Editing a nanobody against a plant DC-UbP/UBTD2 domain

The target is a DC-UbP/UBTD2 N-terminal domain-containing protein from Mesangiospermae.

Target sequence: MGCIGSSQARNEGGAKRKKIMKPKPWAHTEPITRAQLTNMREEFWDTSPHYGGQREIWEALRAAAEADLKLAQTIVDSAGVIVQNRDLTLCWDERGARYELPRYVLSEPTNLIREEGQ

Starting nanobody, numbered sequentially along the chain: QVQLVETGGGLVQPGGSLRLSCTASGYTGNVLMMNWVRQAPGKGLEWLSGILIRVGTAYYVDSVKGRFTISRDNAKNTLYLQMNSLQPDDTAVYFCARADRTGGYIGGFTYWGQGTQVTVSS

A model of the two together, with the target as the first chain:
């Protein structure tokens, strides 16, 4: 059963919507734990909207970062996010505001330290 | 166990209105988004609208903007879809669907209701 039906592309108005994709694998400058990653992510989402942009677009980007790719695509299309980098690291809104997302909010680094269970 | 139950479907004339309800029960700690999805006869699933649980922001597919409104009653743990200006091509089974933050499937929805039939016919 396809869980997300085809979202209607926002073709009205003539703009082509980019299909988003996961970031390429990447390593953090030092290995970090999941707890550290979680703290970094929370700090980013708590502080970045204070530097500009629209609340609705920041909310959409956070939701897209937490969803699988199909749902993430639906969210950014419905919110009117203009995707420049297909991995969502650089986006814009219709007012020209710039939204930069670090890779650590979009995927886990390859050198993530697993919590002890080994 | 998570259960989603839709009600409020029925037969309505073109131009009419219906309000669908989805009552959720069970564990809610990981909910990202609650959604409405429909399936017209012989067609695939079409996402219509969703509401972010953390902040309450709503999104819509363009074809229903201005006619459909998603909302939630936190006290009743109930999701609504107000559908106005209904036309025959809105005839479908309407499903409530839940997406969790760490959802497990391609396509994004972890839990589904049984669906409620909406028929728009003169």
């Amino acid at each position: 059963m396809g869980c997300i039906g085809s979202s209607q592309a926002r073709n009205e108005g003539g703009a082509k919507r980019k299909k988003i994709m996961k970031p390429k694998p990447w390593a953090h400058t030092e290995p970090i734990t999941r707890a550290q990653l979680t703290n970094m992510r929370e700090e980013f989402w708590d502080t970045s909207p204070h530097y500009g942009g629209q609340r609705e677009i920041w909310e959409a980007l956070r939701a897209a970062a937490e969803a699988d790719l199909k749902l993430a695509q639906t969210i950014v299309d419905s919110a009117g996010v203009i995707v420049q980098n297909r991995d969502l690291t650089l986006c814009w809104d219709e007012r020209g505001a710039r939204y930069e997302l670090p890779r650590y909010v979009l995927s886990e680094p390859t050198n993530l330290i697993r919590e002890e269970g080994q | 166990q998570v259960q989603l139950v839709e009600t409020g479907g029925g037969l309505v004339q073109p131009g009419g209105s219906l309000r669908l309800s989805c009552t959720a029960s069970g564990y809610t700690g990981n909910v990202l988004m609650m959604n409405w999805v429909r399936q017209a006869p012989g067609k695939g699933l079409e996402w219509l609208s969703g509401i972010l649980i953390r902040v309450g922001t709503a999104y819509y597919v363009d074809s229903v903007k201005g006619r459909f409104t998603i909302s939630r009653d936190n006290a009743k743990n109930t999701l609504y879809l107000q559908m106005n200006s209904l036309q025959p091509d809105d005839t479908a089974v309407y499903f409530c669907a839940r997406a969790d933050r760490t959802g497990g499937y391609i396509g994004g929805f972890t839990y589904w209701g049984q669906g409620t039939q909406v028929t728009v016919s003169s």

All structures and effects on binding here are computed predictions, not measurements.

1. R54F replaces a binder arginine in CDR2 that rests against target R62, although both are positive. Predicted binding drops sharply, so the starting nanobody remains the working design. The mutant cannot be placed reliably on the target, which suggests that arginine offers something that outweighs the repulsion.

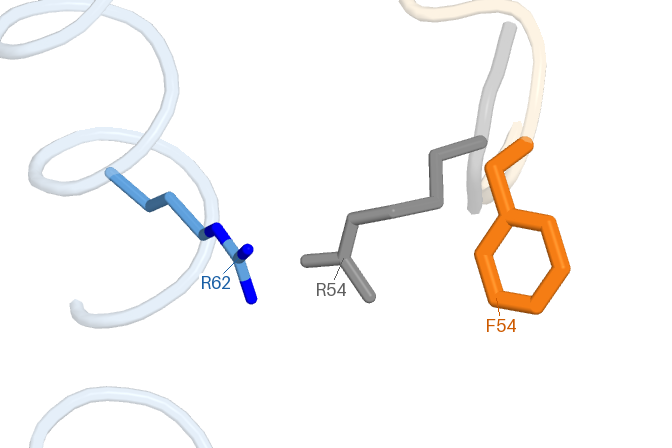
R54F beside target R62, with the old side chain in gray, the new one in orange and the target in blue. Throughout, dashed lines are the polar contacts of just the one model drawn; the description keeps to bonds found in a majority of the models.

2. I106L changes a CDR3 isoleucine that grazes target D68. Modelled binding after the edit is stronger, and I106L enters the working design. The leucine only brushes target K22, A67 and D68, while binder F109 gains contact with target L71 and binder L32 loses target A63. Such light contacts do not clearly explain the gain, which may be indirect.

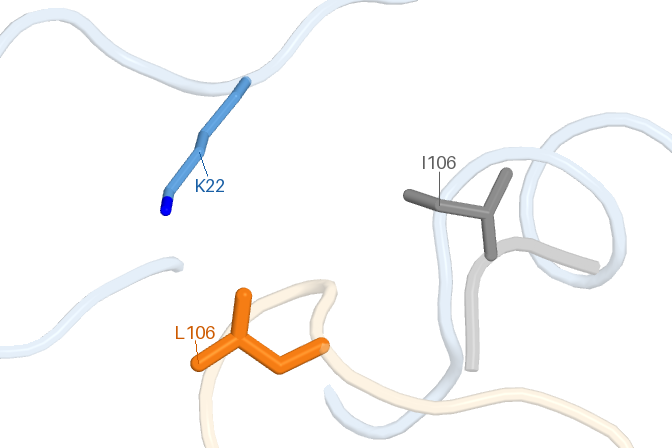
I106L near target K22, with the old binder laid onto the new pose.

3. G29F puts an aromatic ring on a CDR1 glycine with no lasting target contact. Computed affinity turns out lower, and the edit is dropped. The phenylalanine finds no steady partner either, and the binder sits differently. Glycine may allow a loop shape that a bulky residue disturbs.

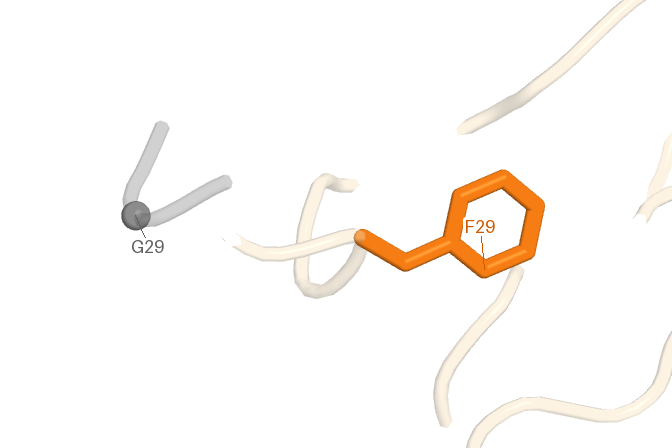
G29F, with the old binder laid onto the new pose and no target residue near enough to draw.

4. R54Q swaps the CDR2 arginine lying against target R62 for a neutral, polar glutamine. The edit is predicted to disfavor complex formation, so arginine stays. Glutamine makes no persistent contact, although binder L32 regains target A63. Since both uncharged replacements lose, arginine's reach or charge may suit this largely acidic helical surface.

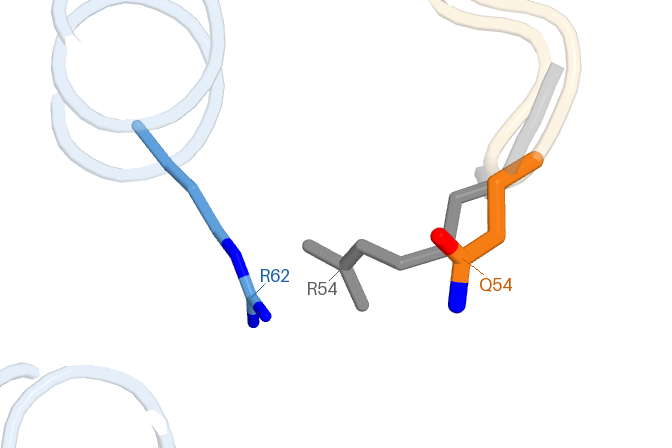
R54Q beside target R62.

5. Y59N shortens a CDR2 tyrosine that lies against target A60, S78 and A79 and hydrogen-bonds to the A60 backbone. The mutant performs far worse than the working design in the prediction and is set aside. No dependable pose emerges. Small target side chains leave room for a broad ring, and asparagine probably cannot fill that space.

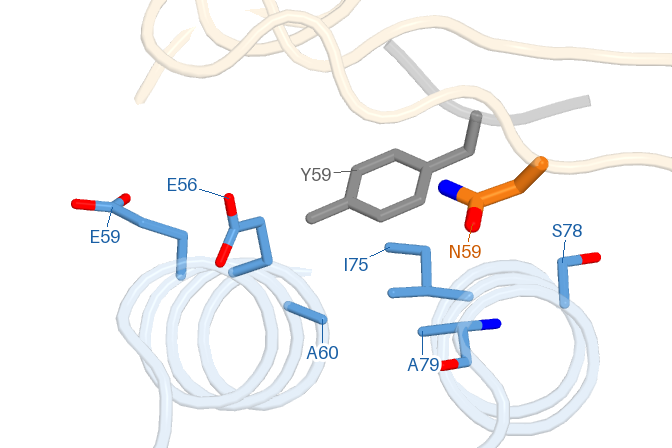
Y59N among target E59, A60, I75, S78 and A79.

6. L32F enlarges a CDR1 leucine that touches target E66 and A67. Predicted binding deteriorates greatly versus the working design, which keeps its leucine. The mutant has no convincing placement, so there are no new contacts to interpret. A rigid ring may simply be too large this close to the target helix.

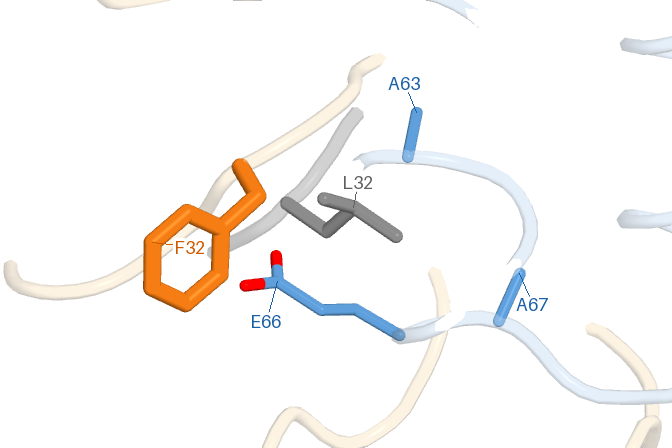
L32F near target A63, E66 and A67, with the mutant laid onto the earlier design's pose.

7. A99L extends a CDR3 alanine that only just reaches target L71. Expected binding goes up substantially, and A99L joins I106L in the working design. The leucine settles against target A63, E66 and A67, plausibly filling space that alanine leaves empty and burying nonpolar surface. The pose also shifts. Binder L32 trades target A67 for R62, binder L52 trades target A63 for E59, and target L71 meets binder W47 instead of M33.

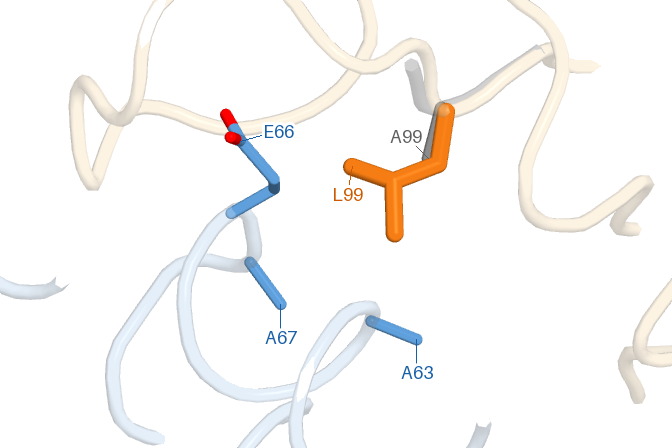
A99L with target A63, E66 and A67, with the old binder laid onto the new pose.

8. Y59H puts a smaller, more polar ring in place of the CDR2 tyrosine, which now rests on target S78 and A79. Modelled binding is much weaker, and tyrosine stays. Histidine touches both residues and even hydrogen-bonds to S78. Together with Y59N, this suggests that a polar contact cannot replace the coverage of tyrosine's larger ring.

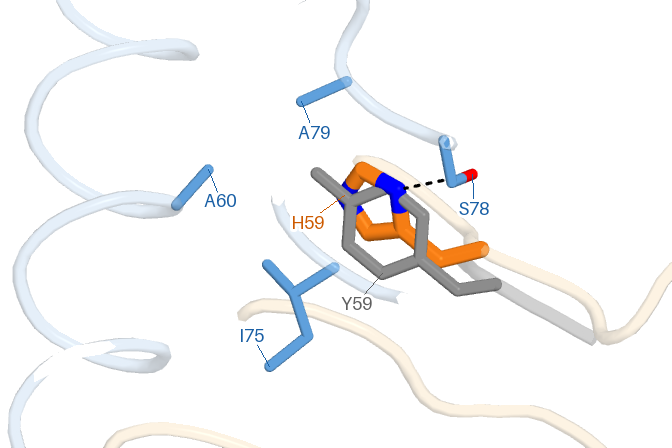
Y59H among target A60, I75, S78 and A79.

9. L106G removes the CDR3 side chain that now leans on target K22. Predicted affinity turns out about the same, and the working design keeps leucine. Glycine holds no steady contact, so touching K22 appears to be worth little in this pose.

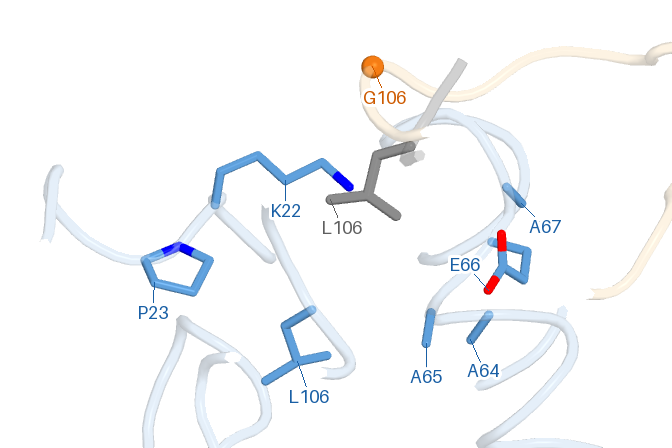
L106G near target K22, P23, E66 and A67.

10. Y105E places a negative charge at a CDR3 tyrosine with no regular target partner. The edit is expected to leave complex formation essentially unaffected and is not kept. The glutamate touches target E108, a like charge. Water may screen the repulsion at what seems to be the edge of the interface.

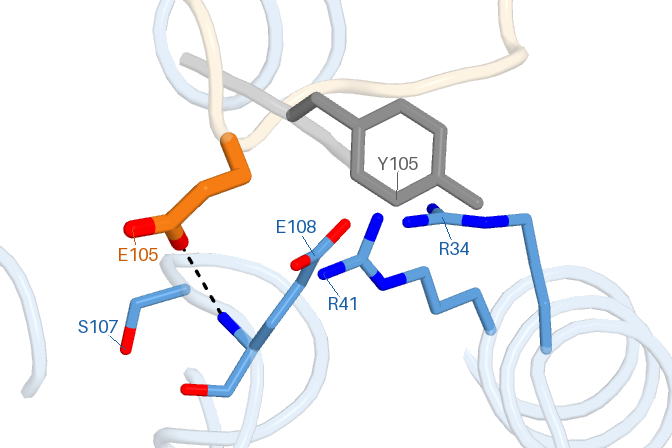
Y105E with target R34, R41, S107 and E108.

11. M33Y replaces a CDR1 methionine that contacts target I75. The mutant is computed to perform on par with the working design, so methionine stays. Tyrosine keeps I75 and adds target A63, but binder W47 loses target L71 and binder R101 loses its packing against target R62. The gain and losses may cancel.

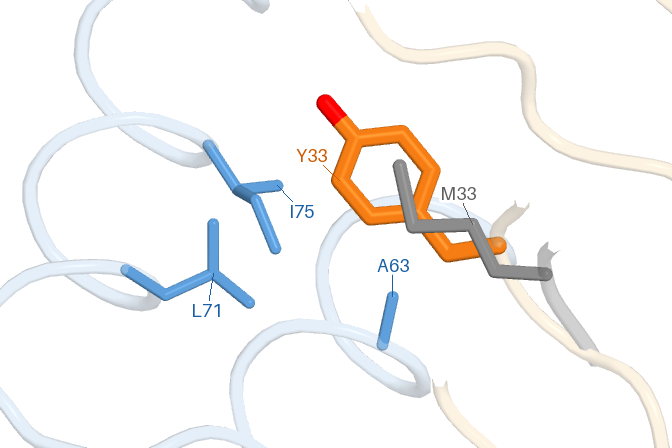
M33Y with target A63, L71 and I75.

12. V55Y enlarges a CDR2 valine nestled against target R55, E56 and E59. Predicted binding deteriorates severely, and the edit is discarded. Tyrosine touches the same residues, but neighboring binder R54 no longer lies against target E59. The ring may crowd a spot that suits a compact side chain.

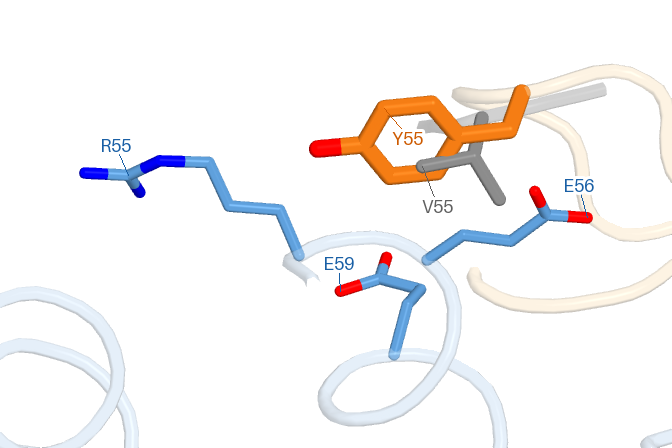
V55Y beside target R55, E56 and E59.

13. Y105R puts a positive charge at the CDR3 tyrosine that has no steady contact. Modelled binding stays roughly where it is, and tyrosine remains. The arginine meets target R34, again a like charge. With either charge tolerated, this position probably contributes little.

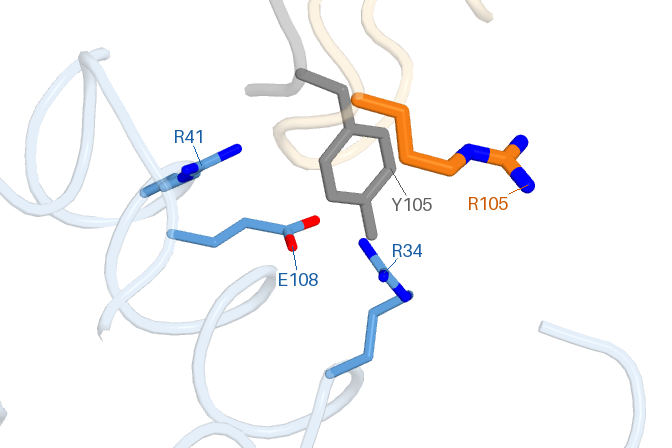
Y105R with target R34, R41 and E108.

14. R101E reverses the charge of a CDR3 arginine that now sits against the positive target R62. Predicted binding after the edit is about the same, so the working design is unchanged. Glutamate forms a salt bridge with R62 but also lies near the negative target E66. On this mixed patch, the new repulsion may offset the attraction.

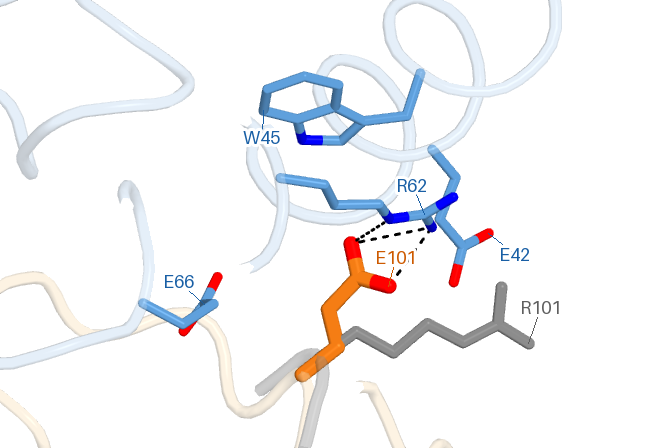
R101E among target E42, W45, R62 and E66.

15. L52D introduces an acid at a CDR2 leucine that covers target E59 and A60. Computed affinity turns out far lower, and leucine stays. The mutant finds no trustworthy pose. Aspartate probably both gives up nonpolar packing and brings a negative charge up against target E59.

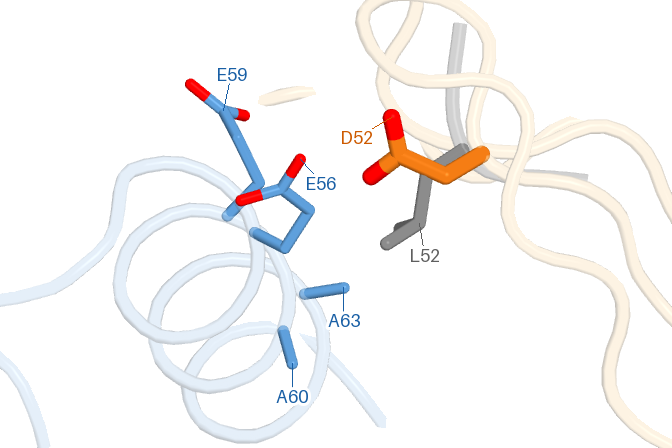
L52D near target E56, E59, A60 and A63.

16. L106N puts a small amide in place of the CDR3 leucine touching target K22. The edit is predicted to make little difference to complex formation and is not adopted. Asparagine merely skims target E66. As with glycine, the result suggests that this side chain matters little once A99L is present.

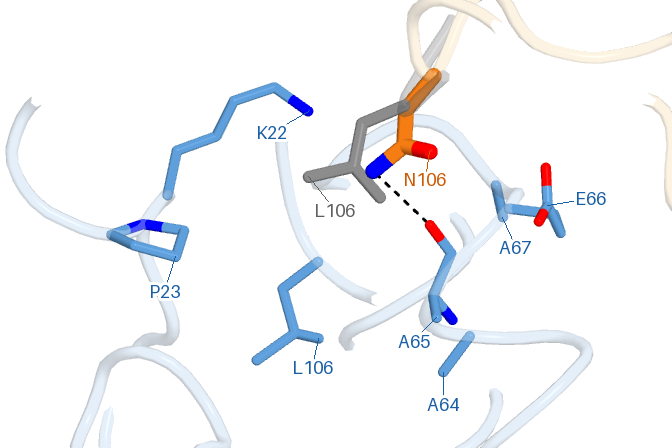
L106N near target K22, P23, E66 and A67.

The best design overall carries I106L and A99L. It is predicted to bind far better than the starting nanobody, and its interface is modelled with confidence.

Final sequence: QVQLVETGGGLVQPGGSLRLSCTASGYTGNVLMMNWVRQAPGKGLEWLSGILIRVGTAYYVDSVKGRFTISRDNAKNTLYLQMNSLQPDDTAVYFCARLDRTGGYLGGFTYWGQGTQVTVSS

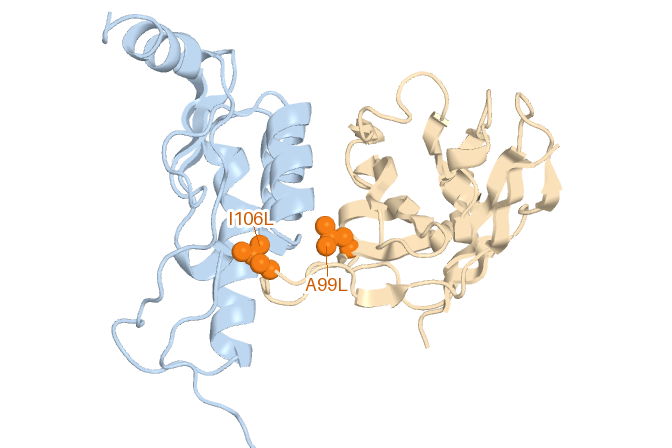
The whole final complex, with the target in pale blue, the binder in pale orange and the side chains from A99L and I106L as orange spheres.

The predictions favor a binder that fits nonpolar side chains closely against the target's helices. Leucine at binder position 99, over target A63, E66 and A67, gives the largest gain. Binder L32 against target R62 and E66, L52 against target E59 and A60, and V55 against target R55, E56 and E59 each do much better than the one alternative tried. Binder position 59 favors tyrosine over target S78 and A79. Position 54 favors arginine, which forms a salt bridge with target E59 in the final model.

Binder M33, W47 and F109 cover the target patch of L71, T74 and I75, with tyrosine also tolerated at 33. Binder T102 and the G104 backbone hydrogen-bond to target E66, and the G103 backbone to target R41, though no edit tests these bonds directly. Binder positions 101, 105 and 106 tolerate the replacements tried in the final design.

The predictions argue against bulky rings at binder positions 29, 32 and 55, an acid at 52, smaller polar residues at 59, and uncharged replacements at 54.